Target, a DUF5615 domain-containing protein from Bradyrhizobium (possibly one domain of it): MFYLIDAQLPPGLAEAMRRSGYDAAHVAEFAMANATDGAIWNEAISRSAVLITKDRDFSLLRAAKRQGPIVLWVRVGNIDNRTLVRQFLAAMPQIVEAVARGEAVIEFVGS

Starting binder, a nanobody numbered sequentially along its chain: QVQLVESGGGLVQPGRSLRLSCAASGYTLGKYLVAWYRQAPGKQRELVASIFSSGTAGYADSVKGRFTISRDNGKNTVYLQMNSLKPEDTAVYYCNVVSRDYWGQGTQVTVSS

Modelled complex:
């Protein structure tokens, strides 16, 4: 499974995911850091990716459609990037199971 | 003064069970994501299992079906039930409050015939 991380999330998340053995990339790695939401959406489709985003609009768009990329909606408060990355990686087992169940929208809530 | 104390480790034969405990003092675990990590000699520390405050649990592939993480908020404790232990489970096991990066000192588990 490929994970595509959008521009509002830290590039360090993609790096940490790769170190843990996950196939992941940040949109900046494809020169898409300033791409439109539509371009990001289409890139996720073309790569059969799980789209990881802070943007609620992607989760709403996915919920309104019968088909599209799995959207992992990151719902964290104002936390530093290191804390976000640690929590995300510790929750990867639960995320992998939700992806395997075919959930269209997965919410990650930090704690 | 925050303390996390792991206990329940030991030397056991393959196929046996152990239950690890992570008890907190000076800090309430109940609202936090708590994880068990392990580190074998010469290897990098790896995630074993984690549990959200909701009780939603997740497991590394190497332990799925054999290990169970649980929490008892009344005792301010998180557990790791380890069944069908294998030699490759030999490691020091650490509990961690992920958002605060609090760690215990670890408990040794050795699985040997």
């Amino acid at each position: 499974m490929f994970y595509l991380i959008d521009a509002q999330l830290p590039p360090g998340l993609a790096e940490a995911m790769r170190r843990s053995g996950y196939d992941a990339a940040h949109v900046a790695e494809f020169a898409m850091a300033n791409a439109t939401d539509g371009a990001i959406w289409n890139e996720a489709i073309s790569r059969s990716a799980v789209l990881i985003t802070k943007d609620r609009d992607f989760s709403l768009l996915r919920a309104a459609k019968r088909q599209g990329p799995i959207v992992l909606w990151v719902r964290v408060g104002n936390i530093d990037n290191r804390t976000l990355v640690r929590q995300f990686l510790a929750a990867m087992p639960q995320i992998v199971e939700a992806v395997a169940r075919g959930e269209a929208v997965i919410e990650f809530v930090g704690s | 003064q925050v303390q996390l104390v792991e206990s329940g480790g030991g030397l056991v034969q393959p196929g046996r069970s152990l239950r690890l405990s992570c008890a907190a003092s000076g800090y309430t675990l109940g609202k936090y994501l708590v994880a068990w990590y392990r580190q074998a000699p010469g290897k990098q520390r790896e995630l074993v299992a984690s549990i959200f405050s909701s009780g939603t649990a997740g497991y590394a592939d190497s332990v799925k079906g054999r290990f169970t993480i649980s929490r008892d908020n009344g005792k301010n404790t998180v557990y790791l039930q380890m069944n069908s232990l294998k030699p490759e489970d030999t490691a020091v096991y650490y509990c961690n409050v992920v958002s605060r990066d609090y760690w215990g000192q670890g408990t040794q588990v050795t699985v040997s015939s």

The site is a helical stretch of the target from T83 to E97, together with G110 and S111 in a nearby loop. At the outset, the binder's CDR3 meets target R86 and Q87, its CDR2 meets A90, A91 and Q94, and its CDR1 reaches Q87 and S111. Framework residue L47 rests against target A90 and P93.

All structures and binding effects described here are computed, not measured. Each design is compared with the parent, the best sequence so far, and its swaps are carried forward only if it replaces that parent.

## Design 1: positions 59 and 99

Y59R+S99N is predicted to weaken binding sharply. In the parent, binder Y59 only grazes target P93, while S99 lies against Q87 and hydrogen-bonds to R86 and the backbone of S111. Asparagine may be too long for that arrangement, but the variant has no reliable pose to show which swap matters.

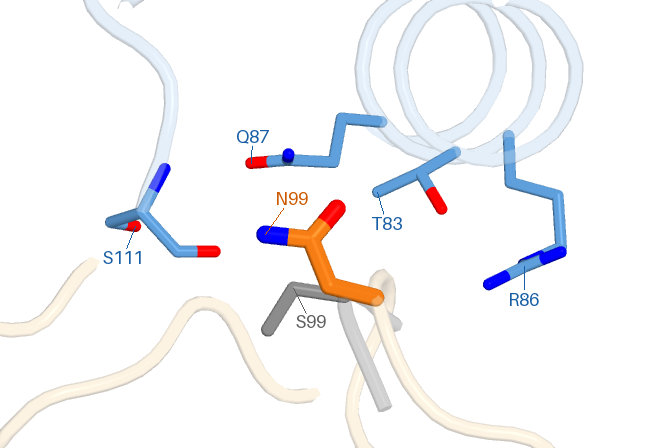
S99N laid onto the parent's pose, with the old side chain gray, the new one orange and target T83, R86, Q87 and S111 blue. Here and below, any dashes link polar atoms that lie close in one sampled model; the discussion ignores those that don't recur across predictions.

## Design 2: positions 50 and 99

With S50G+S99D, predicted binding is much weaker. The nanobody adopts a different pose, in which its D99 touches target F2 and forms a salt bridge with target R47, and its G50 skims residues 30 to 32. Glycine lacks the hydroxyl that S50 offers to target A90 and Q94, so the original site plausibly loses an anchor.

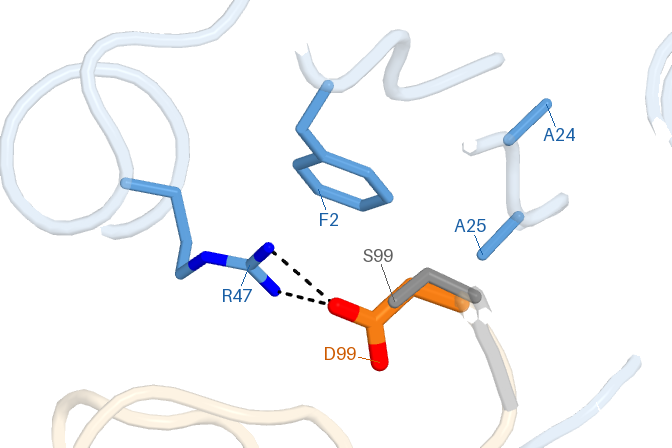
S99D near target F2, A24, A25 and R47, with the old binder laid onto the new pose.

## Design 3: positions 33 and 100

A large loss of binding is predicted for L33K+R100I. Binder L33 sits against target Q87 and bonds to S111 through its backbone, whereas R100 hardly reaches R86. No dependable pose emerges. Lysine may bring an unpartnered charge into the interface, though the second swap could also contribute.

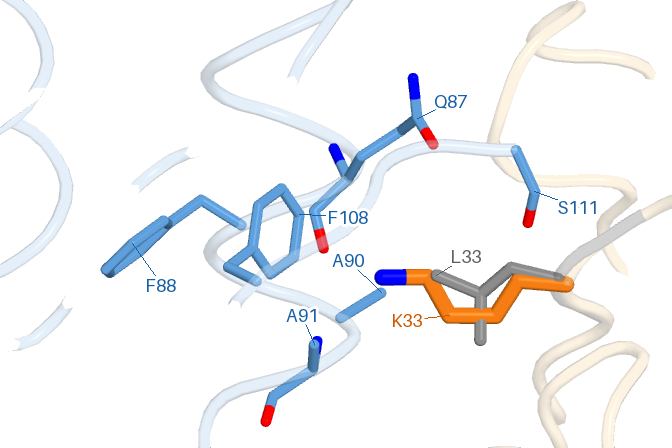
L33K laid onto the parent's pose near target Q87, A90, A91 and S111.

## Design 4: positions 57 and 101

A57L+D101Q is expected to weaken binding greatly. Binder A57 makes only glancing contact with target Q94, but D101 forms a salt bridge with R86, which neutral glutamine cannot reproduce. That is a likely cost, although the uncertain pose leaves crowding by leucine possible too.

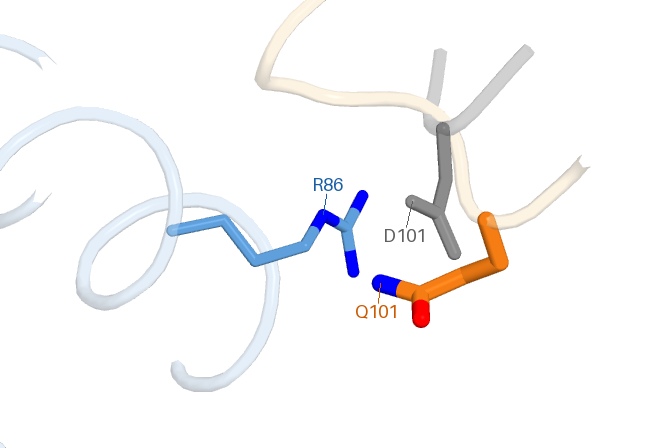
D101Q laid onto the parent's pose beside target R86.

## Design 5: positions 52 and 98

F52L+V98P is predicted to strengthen binding, and this design becomes the parent. Binder L52 covers target A91 and Q94 as phenylalanine did. P98 keeps valine's contacts with R86, Q87 and A90, including the backbone hydrogen bond to R86, which proline can accept through its carbonyl. Elsewhere, binder L33 loses its contacts with Q87 and S111, and S99 its bond to R86.

The contacts do not explain the gain. Proline may hold CDR3 in a suitable shape, or leucine may fit the helix surface more neatly.

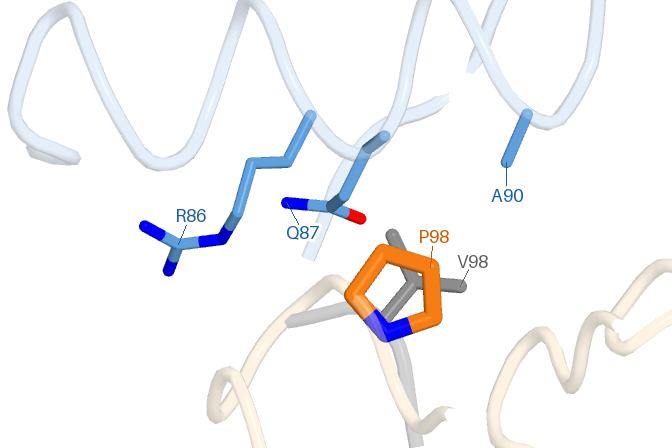
V98P beside target R86, Q87 and A90.

## Design 6: positions 32 and 33

Predicted binding strengthens with Y32T+L33I, which becomes the new parent. Binder position 32 only brushes target S111, before and after. Position 33 trades leucine's contact with A90 for isoleucine's with S111, while binder S99 eases away from Q87. Isoleucine branches closer to the backbone and may better suit the space beside the target's loop, but the credit belongs to the pair.

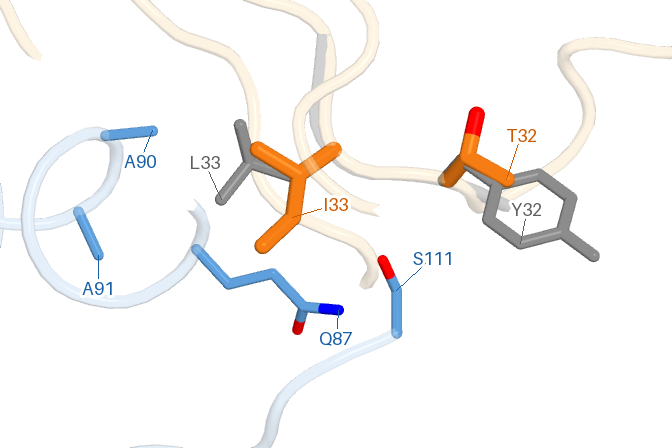
L33I and Y32T with target Q87, A90, A91 and S111.

## Design 7: positions 52 and 98

L52F+P98F is predicted to weaken binding severely. The parent's L52 lies over target A91 and Q94 and its P98 against R86 and Q87, but the variant cannot be placed with confidence. Since the starting binder accommodates F52, suspicion falls on the large ring at 98, close against the helix.

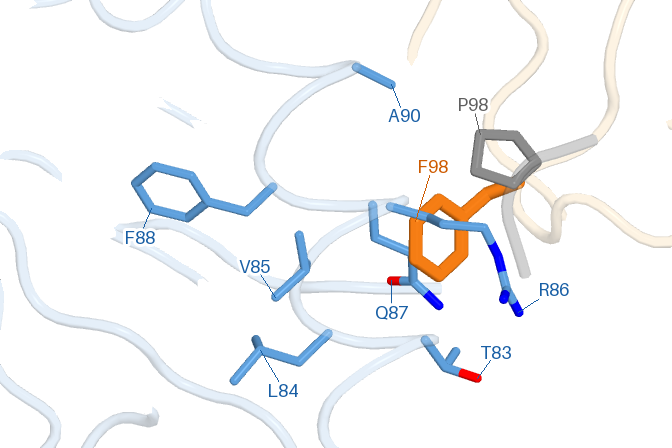
P98F laid onto the parent's pose near target T83, R86, Q87 and A90.

## Design 8: positions 51 and 101

For I51T+D101E, the prediction is far weaker binding. Binder I51 scarcely meets target Q94, and D101 now rests against R86 without its earlier salt bridge. Glutamate keeps the charge but extends it farther, while threonine may undermine the packing that supports CDR2. With no settled pose, neither explanation can be confirmed.

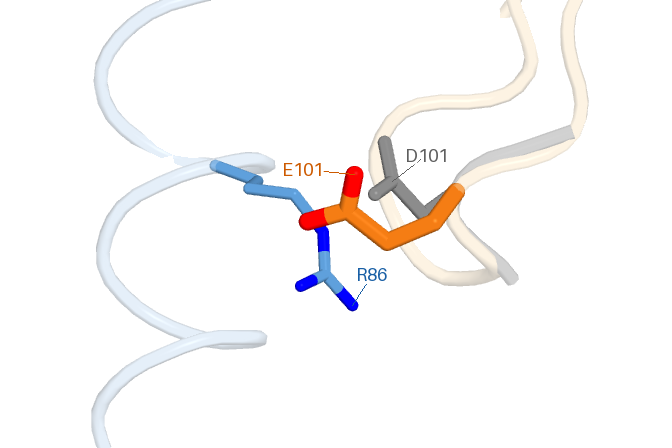
D101E laid onto the parent's pose next to target R86.

## Design 9: positions 50 and 101

Binding is predicted to fall steeply with S50H+D101W. Two small polar side chains become rings, one where binder S50 hydrogen-bonds to target A90 and Q94, the other where D101 meets R86. Either could obstruct the approach to the helix, and no convincing complex results.

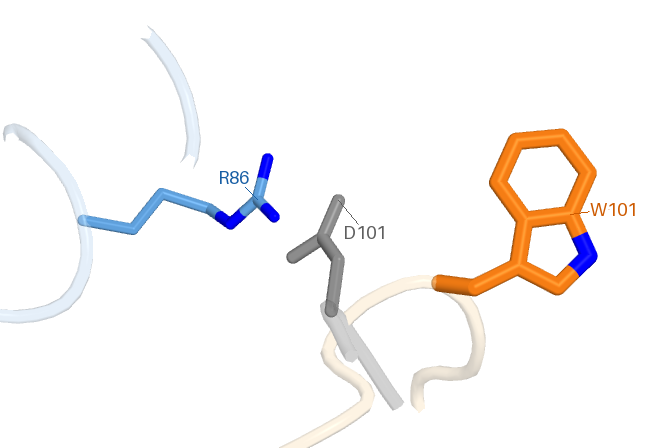
D101W and target R86, with the variant laid onto the parent's pose.

## Design 10: positions 98 and 101

P98L+D101E is expected to weaken binding substantially. Both parent residues touch target R86, and P98 also touches Q87. The variant's pose is unresolved. Leucine adds bulk and releases the backbone, but D101E also appears in design 8 and could account for the loss itself.

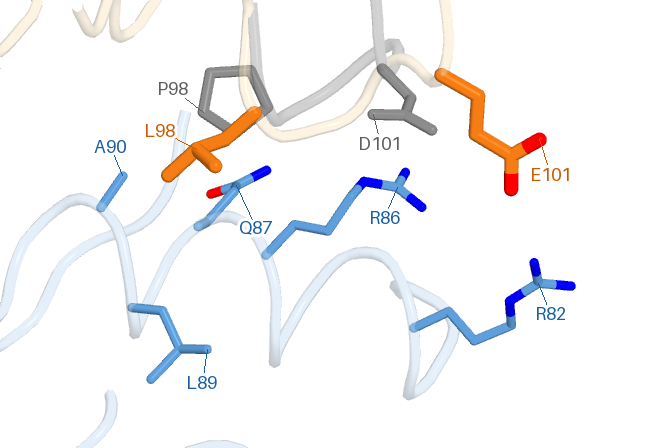
P98L and D101E laid onto the parent's pose near target R86, Q87 and A90.

## Design 11: positions 33 and 98

I33L+P98V, which restores two starting residues, is predicted to weaken binding. Binder L33 leaves target S111 for Q87 and A90, and V98 keeps proline's contacts while adding A90. Touching more of the helix is evidently not enough. Because T32 and L52 remain, the comparison supports I33, P98 or both, perhaps for contact with the target's loop and a stiffer CDR3.

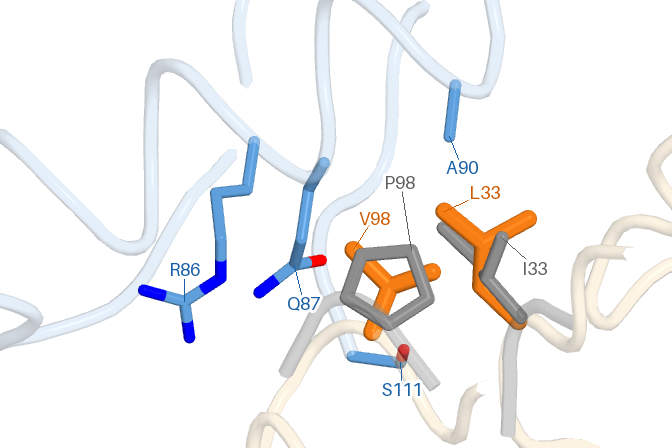
P98V and I33L with target R86, Q87, A90 and S111.

## Design 12: positions 58 and 99

A steep drop in predicted binding follows G58N+S99L. Binder G58 skirts target P93 and Q94, while S99 lightly touches T83, R86, Q87 and S111. The variant finds no trustworthy pose. Light contact need not mean spare room, and these positions may work because their residues are small.

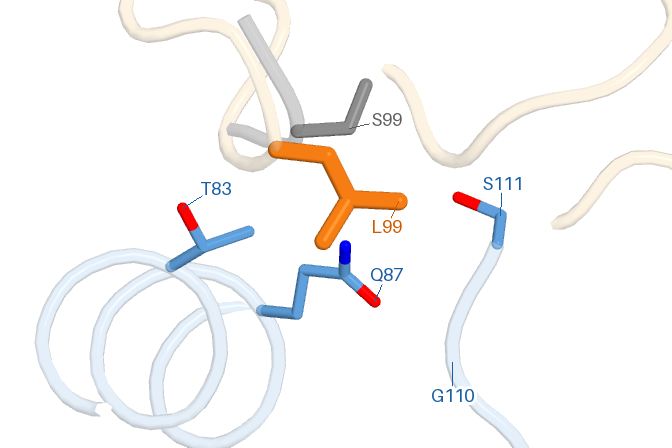
S99L laid onto the parent's pose among target T83, Q87, G110 and S111.

## Design 13: positions 52 and 56

L52Y+T56S is predicted to weaken binding considerably. Both parent residues lie against target Q94, with T56 adding a backbone hydrogen bond and L52 also covering A91. Tyrosine brings bulk and a hydroxyl to a nonpolar contact, and serine lacks threonine's methyl group. Either might matter, as the resulting pose is uncertain.

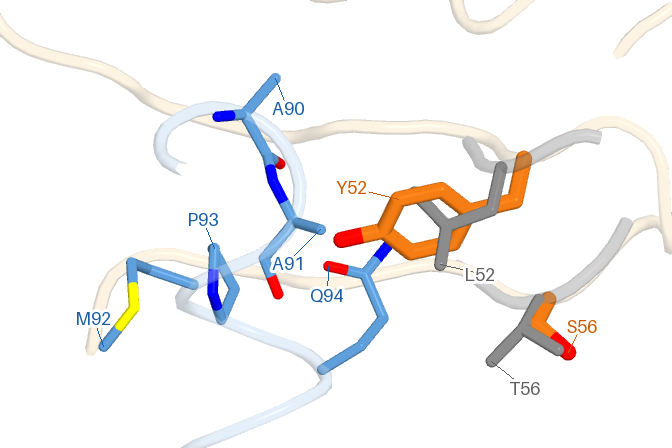
L52Y and T56S laid onto the parent's pose near target A91, P93 and Q94.

## Design 14: positions 33 and 52

Much weaker binding is predicted for I33L+L52P. The parent's I33 meets target S111 and its L52 meets A91 and Q94, but the variant has no credible placement. I33L is compatible with a defined pose in design 11, so proline is the likelier problem, perhaps distorting CDR2.

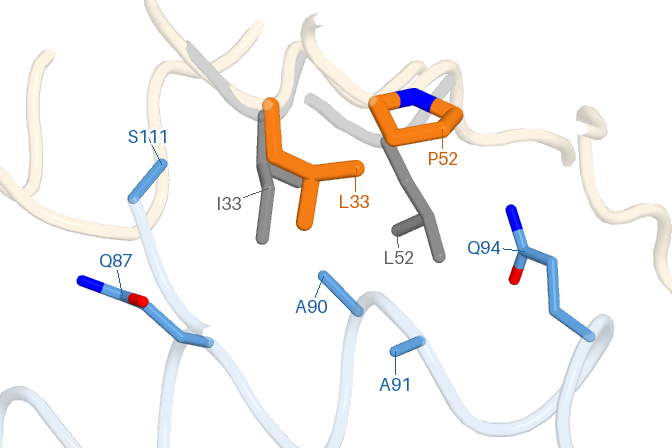
I33L and L52P laid onto the parent's pose with target Q87, A91, Q94 and S111.

## Design 15: positions 50 and 56

S50T+T56Y brings a large predicted loss of binding. Both parent residues hydrogen-bond to target Q94, and S50 also bonds to the backbone of A90. Threonine keeps the hydroxyl, but its methyl may crowd this network, as may the tyrosine ring. The pose is too uncertain to tell.

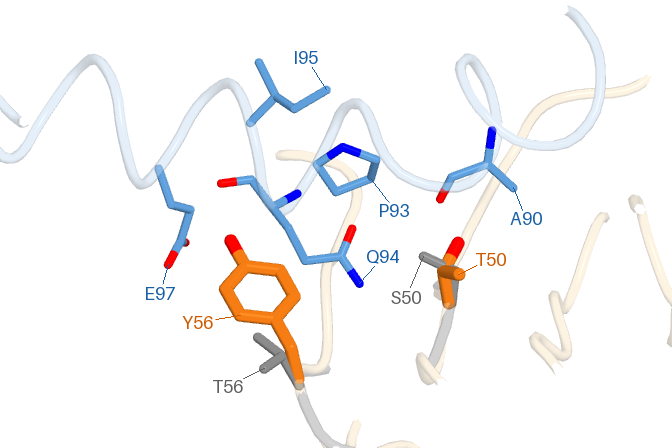
S50T and T56Y laid onto the parent's pose near target A90, P93, Q94 and E97.

## Design 16: positions 50 and 58

S50D+G58E is predicted to weaken binding drastically, leaving no reliable pose. Unlike serine, charged aspartate cannot donate a hydrogen bond to the backbone carbonyl of target A90. Glutamate adds bulk and a second negative charge where binder G58 passes target P93 and Q94.

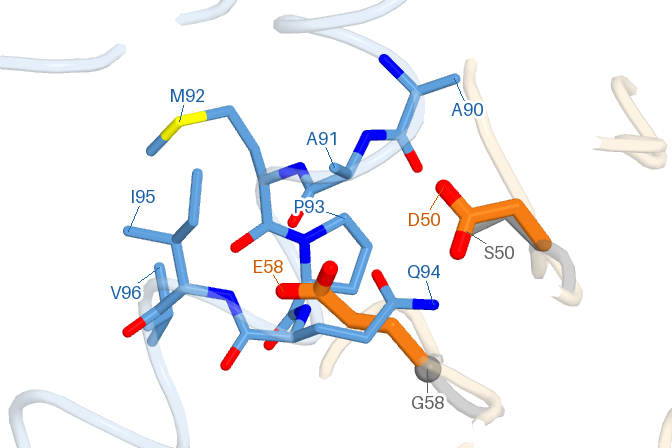
S50D and G58E laid onto the parent's pose along target A90, P93 and Q94.

## Design 17: positions 52 and 59

With L52A+Y59F, binding is expected to be far weaker. Alanine probably covers too little of target A91 and Q94, where the parent's L52 sits. Binder Y59 only grazes P93, but its hydroxyl could have a structural role, and no firm pose separates these possibilities.

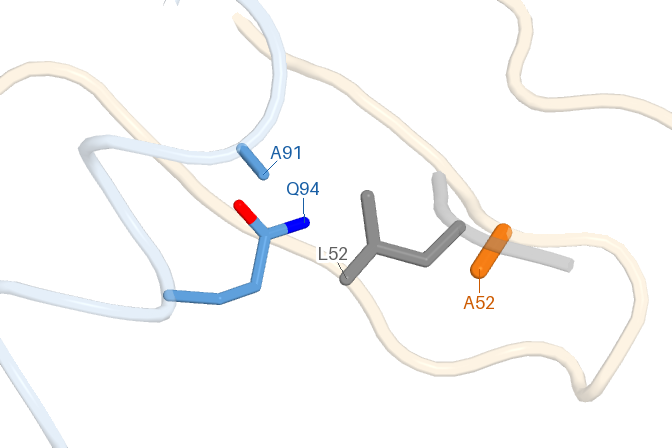
L52A laid onto the parent's pose beside target A91 and Q94.

## What the target asks of a binder

The best sequence is design 6, carrying Y32T+L33I+F52L+V98P: QVQLVESGGGLVQPGRSLRLSCAASGYTLGKTIVAWYRQAPGKQRELVASILSSGTAGYADSVKGRFTISRDNGKNTVYLQMNSLKPEDTAVYYCNVPSRDYWGQGTQVTVSS

Its modelled interface is confident, and it is predicted to bind much more strongly than the starting nanobody.

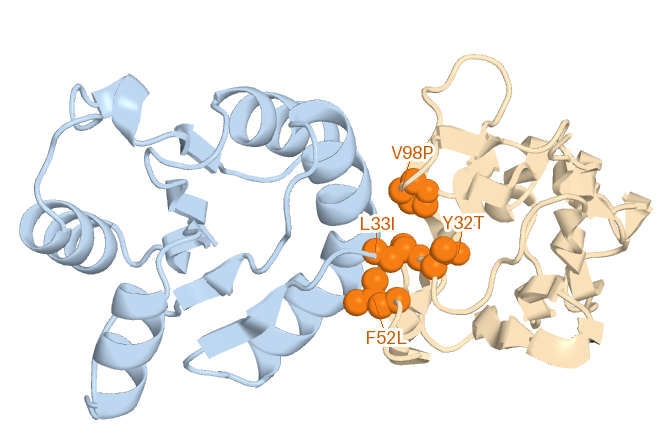
The whole final complex, with the target pale blue, the binder pale orange and side chains that differ from the start as orange spheres.

The predictions favor compact side chains fitted closely along the target's helix. Binder S50 supplies a small hydroxyl for target A90 and Q94, supported by T56 at Q94 and a medium-sized hydrophobic residue, L52, over A91 and Q94. Against target R86 and Q87 they favor binder P98, with the short, acidic D101 beside R86. Toward target S111 they favor the branched I33, accompanied by T32. Two framework contacts are untested by swaps: binder L47 against target A90 and P93, and a salt bridge from binder K64 to target E97.

The predictions argue against replacing binder S50 or D101, enlarging G58 or S99, putting a charge at 33 or a bulky residue at 98, and using alanine, proline or tyrosine at 52. Every swap was made with a partner, so these cautions are inferences from pairs.